# Side-chain swaps in a nanobody designed against GrpE

Target, nucleotide exchange factor GrpE from Actinomycetes: MRSELAGLHEQAKFLNGVLDRLHAENERLRNAESQRSVQPALRELMKLADDWGGRGASLREQPDGDDLAKLCGEVVEDVLLVLERQGFERFHAEVGAEFDRQEQRAVGTLPTDDGALDGRIAQYRKPGFRADGRVVRFAEVVLHKVTPPPAP

Starting nanobody, numbered sequentially along the chain: EVQLVESGGGLVQPGGSLRLSCAASGVTFSTNTIGWFRQAPGKGREFVATHWIAWYGGRTNYADSVKGRFTISRDNAGNSVYLQMNSLRAEDTAVYYCLFMEFDSDSDSDAVTYWGQGTQVTVSS

Here is the predicted structure of the unmutated complex.
């Protein structure tokens, strides 16, 4: 009787450990499945925002395009609002700040004769996005680059 | 091939005005940054003004030394960029260059930068 009870207690302890591990793994798999089913659509929304931003930029180069370009900007803001409601946090680079290669991608440079500006952000282009504290898209920036004087 | 041709430079008295123009030809895709830079003798190129398209709107930036005096603009129909320079000072004397920076929206490739030949602005009494 006492020996059988001790064996049952060891079985119960083992089974509780297995249940705890299965519960943790089940929770992990549910979270991963949720992210996989939603995240491709949210990435397409980022591309949609980029596409409408580009349409607005093109319209500003045309006569009488300013009103339509403003409408394109409003579409971009609406898409960004959807992304933010879904937990995608927009972030911008700041003009004058130091380049941060963990969150930013440099896509070009602009010359300067001010050495204090060298490698600092001259422009921002596209915002970055985070989800759950992780960067899912880098912000795009243009950096200052010190240009040497012309040769005599 | 993309070519930029500046014009409108010249000699002007202090307090005077000039309007620089930059005609762009050969542009094959959307330009996202336009700008003006200047270079005095023996110095590097100095930023004057840029207009760039942030994702959902235009942004304009000026050097502190020209704020309130200079205005960058674009003629959407003519592929031209302008710099209106008012209240000119002797320290504004330089060769002025226009810049176009183009980005390929469909790839991760770096921007391509184009410079004009320059136009001389001389401010003296």
């Amino acid at each position: 009787m006492r020996s059988e009870l001790a064996g049952l207690h060891e079985q119960a302890k083992f089974l509780n450990g297995v249940l705890d591990r299965l519960h943790a793994e089940n929770e992990r798999l549910r979270n991963a499945e949720s992210q996989r089913s939603v995240q491709p659509a949210l990435r397409e929304l980022m591309k949609l925002a980029d596409d409408w931003g580009g349409r607005g930029a093109s319209l500003r180069e045309q006569p009488d395009g300013d009103d339509l370009a403003k409408l394109c900007g409003e579409v971009v803001e609406d898409v960004l609002l959807v992304l933010e409601r879904q937990g995608f946090e927009r972030f911008h680079a700041e003009v004058g700040a130091e380049f941060d290669r963990q969150e930013q991608r440099a896509v070009g440079t602009l010359p300067t004769d001010d050495g204090a500006l060298d490698g600092r952000i001259a422009q921002y282009r596209k915002p970055g996005f985070r989800a759950d504290g992780r960067v899912v898209r880098f912000a795009e920036v243009v950096l200052h680059k010190v240009t040497p004087p012309p040769a005599p | 091939e993309v070519q930029l041709v500046e014009s409108g430079g010249g000699l002007v008295q202090p307090g005077g005005s000039l309007r620089l123009s930059c005609a762009a030809s050969g542009v094959t895709f959307s330009t996202n940054t336009i700008g003006w830079f200047r270079q005095a003798p023996g110095k590097g190129r100095e930023f004057v003004a840029t207009h760039w398209i942030a994702w959902y709107g235009g942004r304009t930036n000026y050097a502190d030394s020209v704020k309130g005096r200079f205005t960058i603009s674009r003629d959407n129909a003519g592929n031209s960029v302008y710099l209106q320079m008012n209240s000119l000072r002797a320290e504004d004397t330089a060769v002025y260059y226009c810049l176009f920076m183009e980005f390929d929206s469909d790839s991760d490739s770096d921007a391509v930068t184009y410079w004009g030949q320059g136009t001389q602005v001389t401010v003296s009494s």

All structures and effects described here are predicted rather than measured, and may not reflect real binding.

## N32→L and F103→Y

The starting nanobody is the first reference. Its N32, in CDR1, has no steady partner, while F103, in CDR3, rests against target V107, R125 and V142. The N32→L, F103→Y mutant is predicted to bind less strongly and is set aside. L32 also lacks a partner, and Y103 keeps only R125. The added hydroxyl may suit the two valines poorly, although neither swap is tested alone.

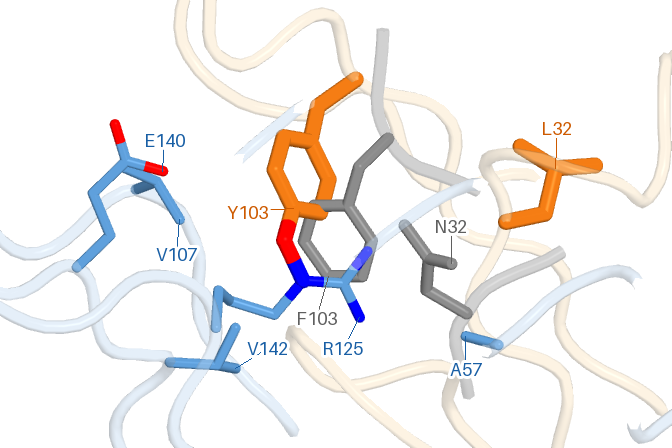
F103→Y and N32→L near target V107, R125 and V142, with old side chains gray, new ones orange and target residues blue. Here and below, any dashes link polar atoms that lie close in one sampled model; the discussion ignores those that don't recur across predictions.

## I53→V and D110→G

Binder I53 (CDR2) leans on target A57, and D110 (CDR3) forms a salt bridge with target R105. The predicted effect of I53→V with D110→G is roughly neutral, so the reference stays. V53 still reaches A57, G110 only grazes target V107, and binder Q39 loses target P150. The salt bridge appears dispensable here, perhaps because water competes well for both charges.

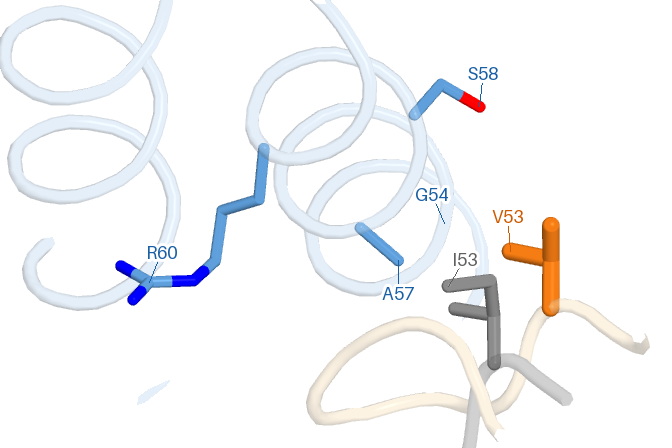
I53→V beside target G54, A57, S58 and R60.

## M101→S and S109→D

In CDR3, M101 lies against target L110 and V142, while S109 only brushes target R105. Following M101→S and S109→D, predicted binding is greatly reduced, and both swaps are dropped. The mutant cannot be placed reliably on GrpE. A small polar serine would plausibly leave the hydrophobic patch uncovered, but the new aspartate may also contribute.

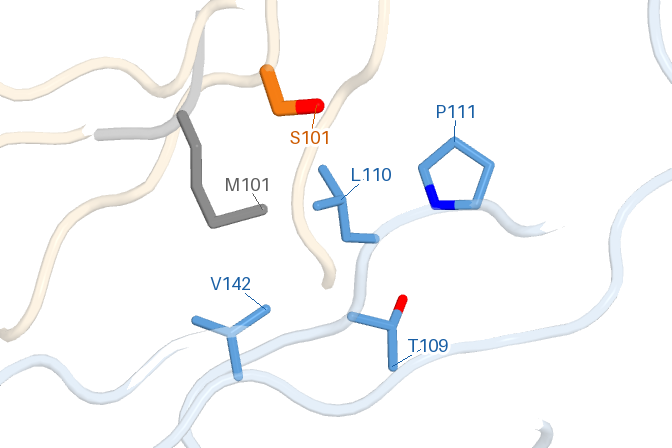
M101→S with target T109, L110, P111 and V142.

## Y56→R

Y56→R replaces a CDR2 ring that contacts target H92. This mutant is expected to bind far less strongly and is discarded. No dependable complex emerges, so its contacts are unknown. Because the swap is made alone, it suggests that this position needs ring packing, tolerates positive charge poorly, or both.

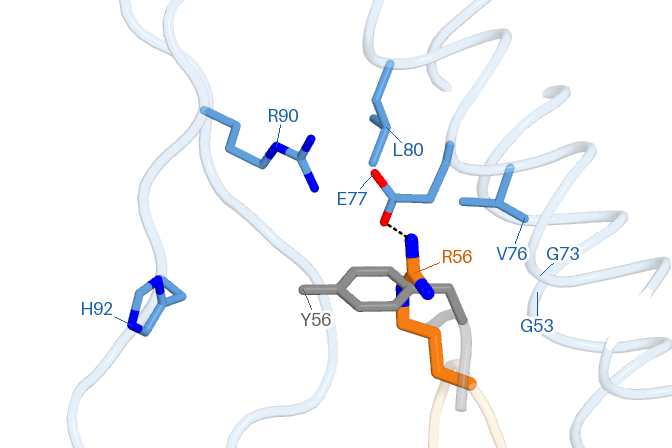
Y56→R among target V76, L80, R90 and H92.

## S30→Y and R59→Y

Binder S30 (CDR1) scarcely reaches target S58, and R59 (CDR2) hydrogen-bonds to target Y124. The computed effect of S30→Y with R59→Y on binding is positive, and this mutant becomes the reference.

Y30 hydrogen-bonds to target D51 and lies over G54 and R55 of the same helix, where glycine likely leaves room for a ring. Y59 keeps the bond to Y124 and adds packing against it. Binder H51 also gains target E61, and Y56 gains a backbone hydrogen bond to target R60. Either tyrosine, or both, could account for the gain.

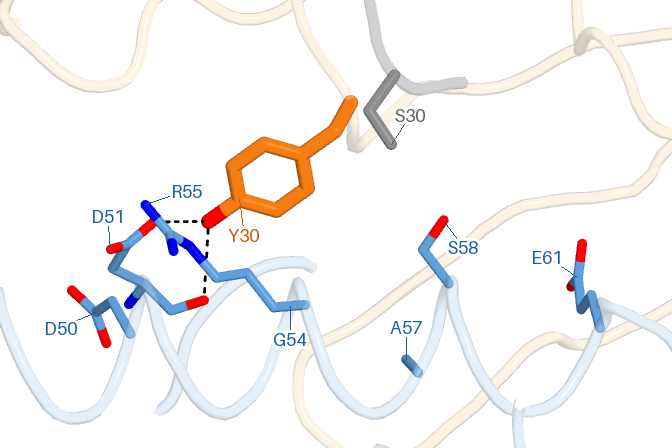
S30→Y beside target D51, G54, R55 and S58.

## Y30→N and F103→L

Binder Y30 engages target D51, G54 and R55, and F103 covers target V107, R125 and V142. Following Y30→N and F103→L, modelled binding is reduced, so both rings are retained. N30 makes no lasting contact, and L103 touches only R125. The smaller side chains seem unable to span these surfaces, though their shares of the loss cannot be separated.

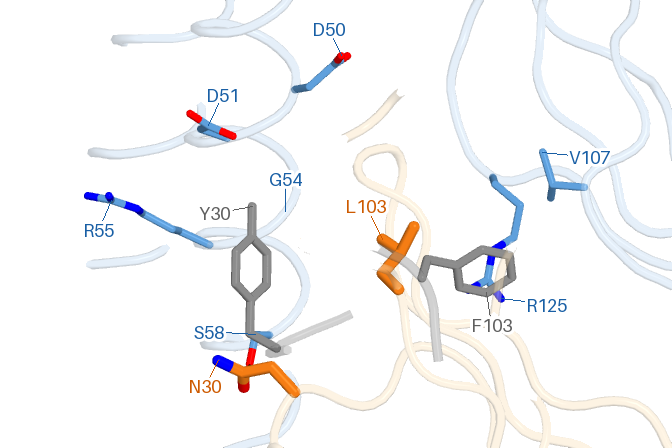
F103→L and Y30→N with target D51, G54, R55, V107 and R125.

## Y30→G and Y59→R

Y30→G removes the ring lying on the target helix, and Y59→R restores arginine where tyrosine packs against and bonds to target Y124. The mutant is predicted to bind less strongly and is not kept. G30 has no stable partner, whereas R59 preserves both interactions with Y124. Binder D108 and D110 also lose their bonds to target R105. The contacts point toward the missing Y30 ring without isolating it.

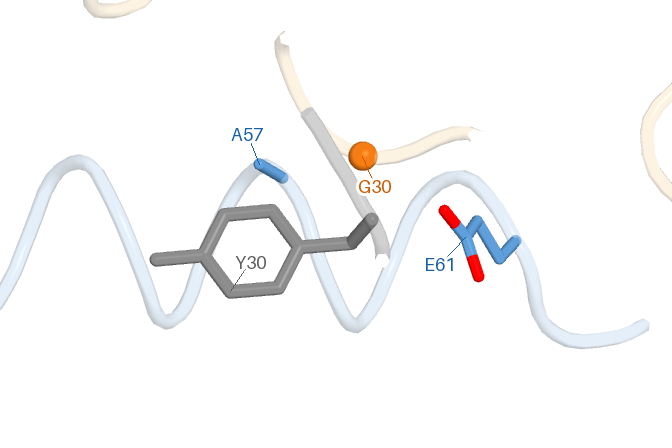
Y30→G near target A57 and E61, with the old binder laid onto the new pose.

## N32→D and Y59→R

In the reference, N32 just grazes target R125, and Y59 sits against target Y124. The predicted effect of N32→D with Y59→R is negative, leaving the reference unchanged. D32 finds no steady partner, and R59 keeps the hydrogen bond but not the packing. Binder Y30 loses target R55, and H51 loses target E61. Removing the ring at 59 may loosen the fit, although this pair alone cannot establish that.

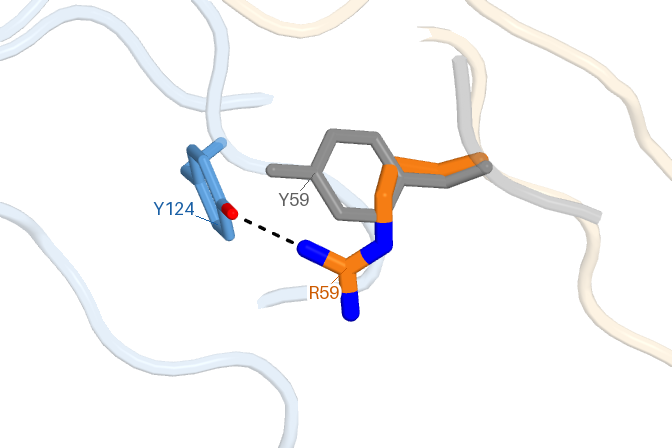
Y59→R next to target Y124.

## G58→T and F103→D

Binder G58 (CDR2) hardly meets target E61, while F103 contacts target V107, R125 and V142. Following G58→T and F103→D, binding is expected to fall, and the mutant is dropped. T58 packs against and hydrogen-bonds to E61, and D103 forms a salt bridge with R125 but leaves both valines. Several CDR2 contacts also shift or disappear. The new polar bonds apparently do not repay the lost hydrophobic packing.

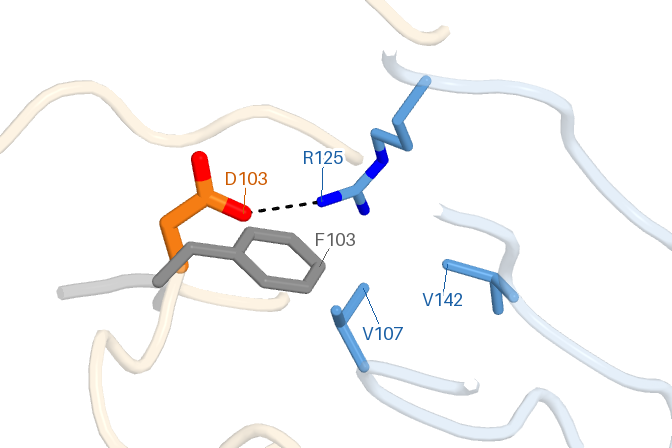
F103→D with target V107, R125 and V142.

## D108→G and D110→F

Both CDR3 aspartates engage target R105, D108 through a backbone hydrogen bond and D110 through a salt bridge. The D108→G, D110→F mutant is predicted to bind much less strongly and is discarded. Its placement is too uncertain to give contacts. Since an earlier mutant tolerates glycine at 110, the lost bridge is an unlikely sole cause; phenylalanine's bulk or a looser loop at 108 may matter more.

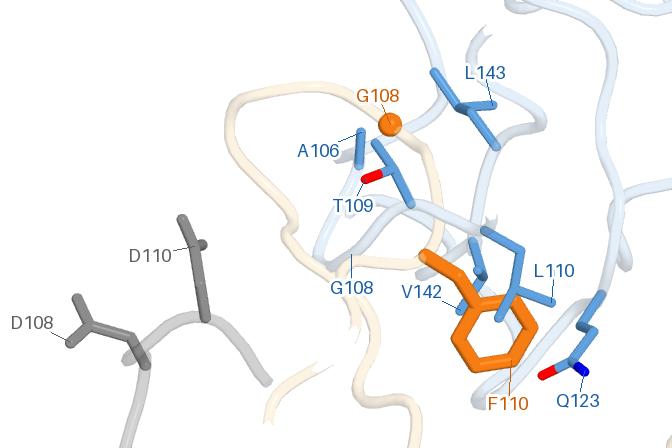
D110→F and D108→G near target A106, G108, T109 and L110, with the mutant laid onto the earlier design's pose.

## W52→F

Binder W52, in CDR2, spans target V95, Q123 and Y124. The modelled effect of W52→F on binding is negative, so tryptophan stays. F52 touches only Q123. Binder Y56 replaces A54 against Y124, Y30 loses target R55, and W55 loses its hydrogen bond to the backbone of target A49. The cost may lie more in these disturbed neighbours than in the smaller side chain itself.

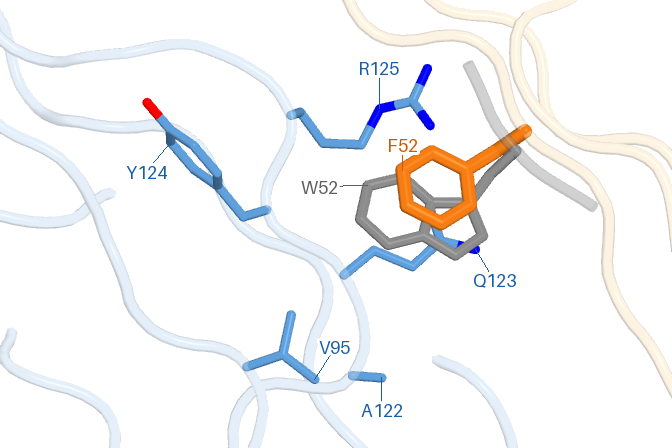
W52→F beside target V95, Q123 and Y124.

## G57→Q and A111→Y

Binder G57 (CDR2) skims target A57 and R60, and A111 (CDR3) pairs its backbone with that of target V107. Following G57→Q and A111→Y, predicted binding is essentially unaltered, and neither swap is adopted. Q57 only brushes R60, while Y111 lies on target V107 and G108. Gains elsewhere, including binder F47 on target H144, may be offset by losses such as binder Y56 leaving target H92.

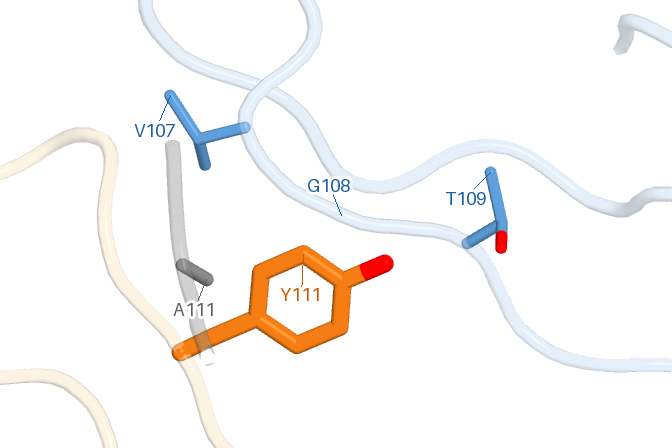
A111→Y with target V107, G108 and T109.

## N32→R and W52→L

Binder N32 lies at the edge of target R125, and W52 covers target V95, Q123 and Y124. The N32→R, W52→L mutant is expected to bind far less strongly and is rejected. It has no reliable bound position from which to read contacts. Repulsion between the new arginine and R125 is a plausible cause, as is an awkward fit of leucine.

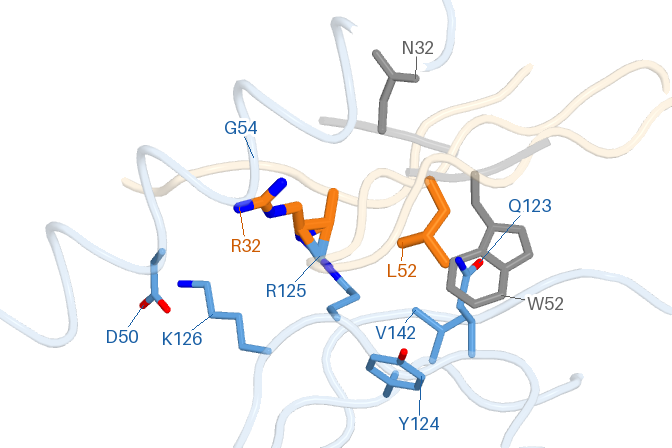
W52→L and N32→R near target Q123, Y124, R125 and K126.

## G58→A and S105→D

Binder G58 makes only glancing contact with target E61, as does S105 (CDR3) with target K126. The predicted effect of G58→A with S105→D is positive, and both swaps enter the reference.

A58 packs against E61, and D105 makes a backbone hydrogen bond to K126. Binder A54 moves from target Y124 to R125, W55 gains a backbone bond with R125, and Y56 loses target R60 and H92. The methyl group may steady CDR2, and the acid may complement the lysine, but neither is tested separately.

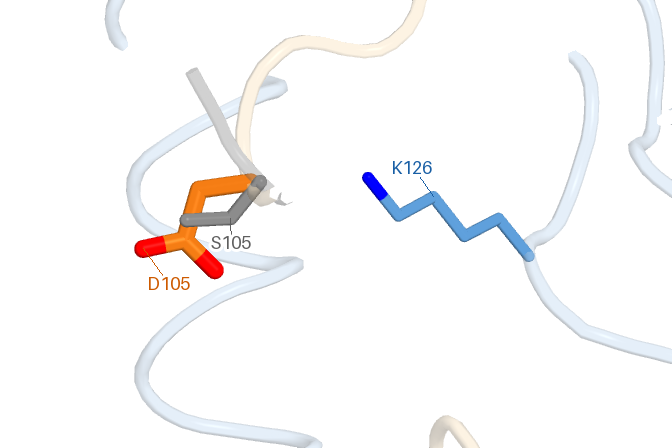
S105→D next to target K126.

## N32→D

N32→D is now made alone, where the asparagine still only grazes target R125. Following this swap, computed binding is enhanced, and the mutant becomes the reference. D32 also barely reaches R125, while binder I53 shifts from target S58 to E61. The contacts explain little, though attraction to the arginine can act at a distance. The earlier loss alongside Y59→R may therefore reflect that partner swap or the different background.

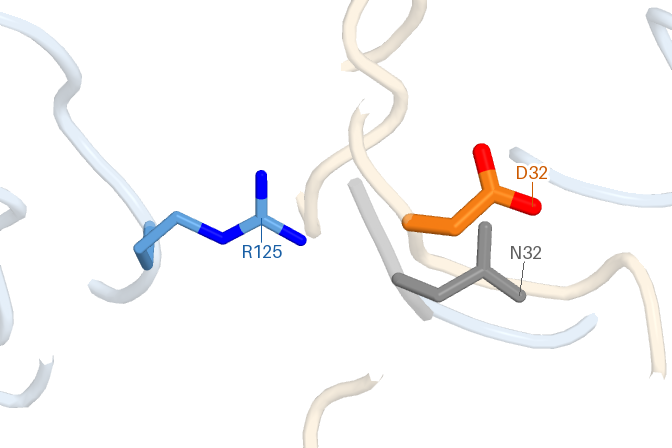
N32→D near target R125.

## A54→R and D108→G

Binder A54 (CDR2) rests on target R125, and D108 by now only brushes target R105. The A54→R, D108→G mutant is predicted to bind much less strongly and is dropped. R54 packs against R125 and bonds to its backbone, but brings positive charge close to both R125 and target K126. G108 remains marginal, and CDR1 loses contacts with the target helix. Repulsion is a likely cause, although D108→G also appears in another large predicted loss.

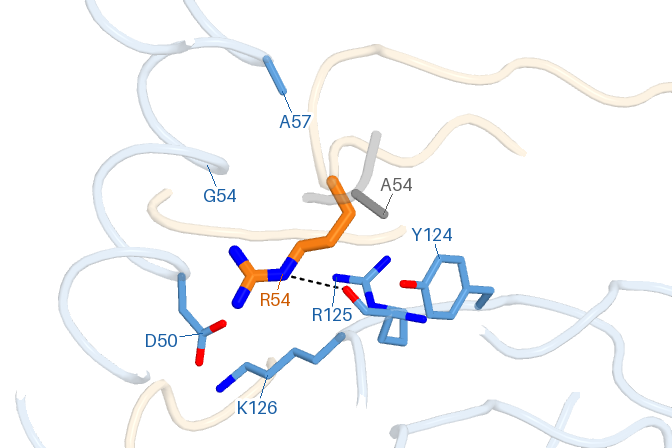
A54→R among target D50, Y124, R125 and K126.

## W52→V

W52→V shortens the side chain that contacts target V95, Q123 and Y124. Its expected effect on binding is about neutral, and the reference stands. V52 keeps only Q123, while binder T31 gains a backbone hydrogen bond to target R125. Unlike phenylalanine in the earlier background, valine costs no contacts elsewhere, which may explain why it is tolerated.

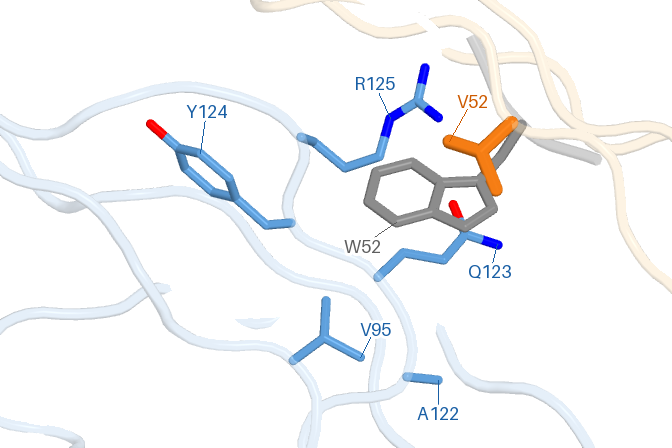
W52→V beside target V95, Q123, Y124 and R125.

## S30→Y, N32→D, G58→A, R59→Y and S105→D together

The best design carries these five swaps. It is predicted to bind far more strongly than the starting nanobody, with moderate confidence in the modelled interface.

Final sequence: EVQLVESGGGLVQPGGSLRLSCAASGVTFYTDTIGWFRQAPGKGREFVATHWIAWYGAYTNYADSVKGRFTISRDNAGNSVYLQMNSLRAEDTAVYYCLFMEFDDDSDSDAVTYWGQGTQVTVSS

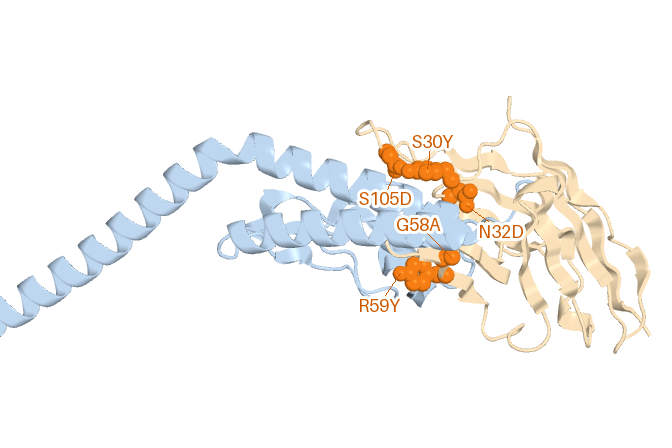
The final complex, with the target pale blue, the binder pale orange and side chains that differ from the start as orange spheres.

The predictions favor hydrophobic cover for target V107, L110, P111 and V142, supplied by binder F37, L99, M101, F103 and W115. They also favor aromatics against the helix spanning target A49 to E61, through binder Y30 and W55, with alanine at binder 58. Tyrosines at binder 56 and 59 appear worth keeping, although Y59 is not among the final contacts. Near target R125 and K126, acidic side chains at binder 32 and 105 are preferred.

The predictions disfavor arginine at binder 56 and phenylalanine at 52, though valine is tolerated at 52. On the less certain evidence of paired swaps, they also argue against arginine at 32 or 54, serine at 101, glycine at 108, and replacing Y30 or F103.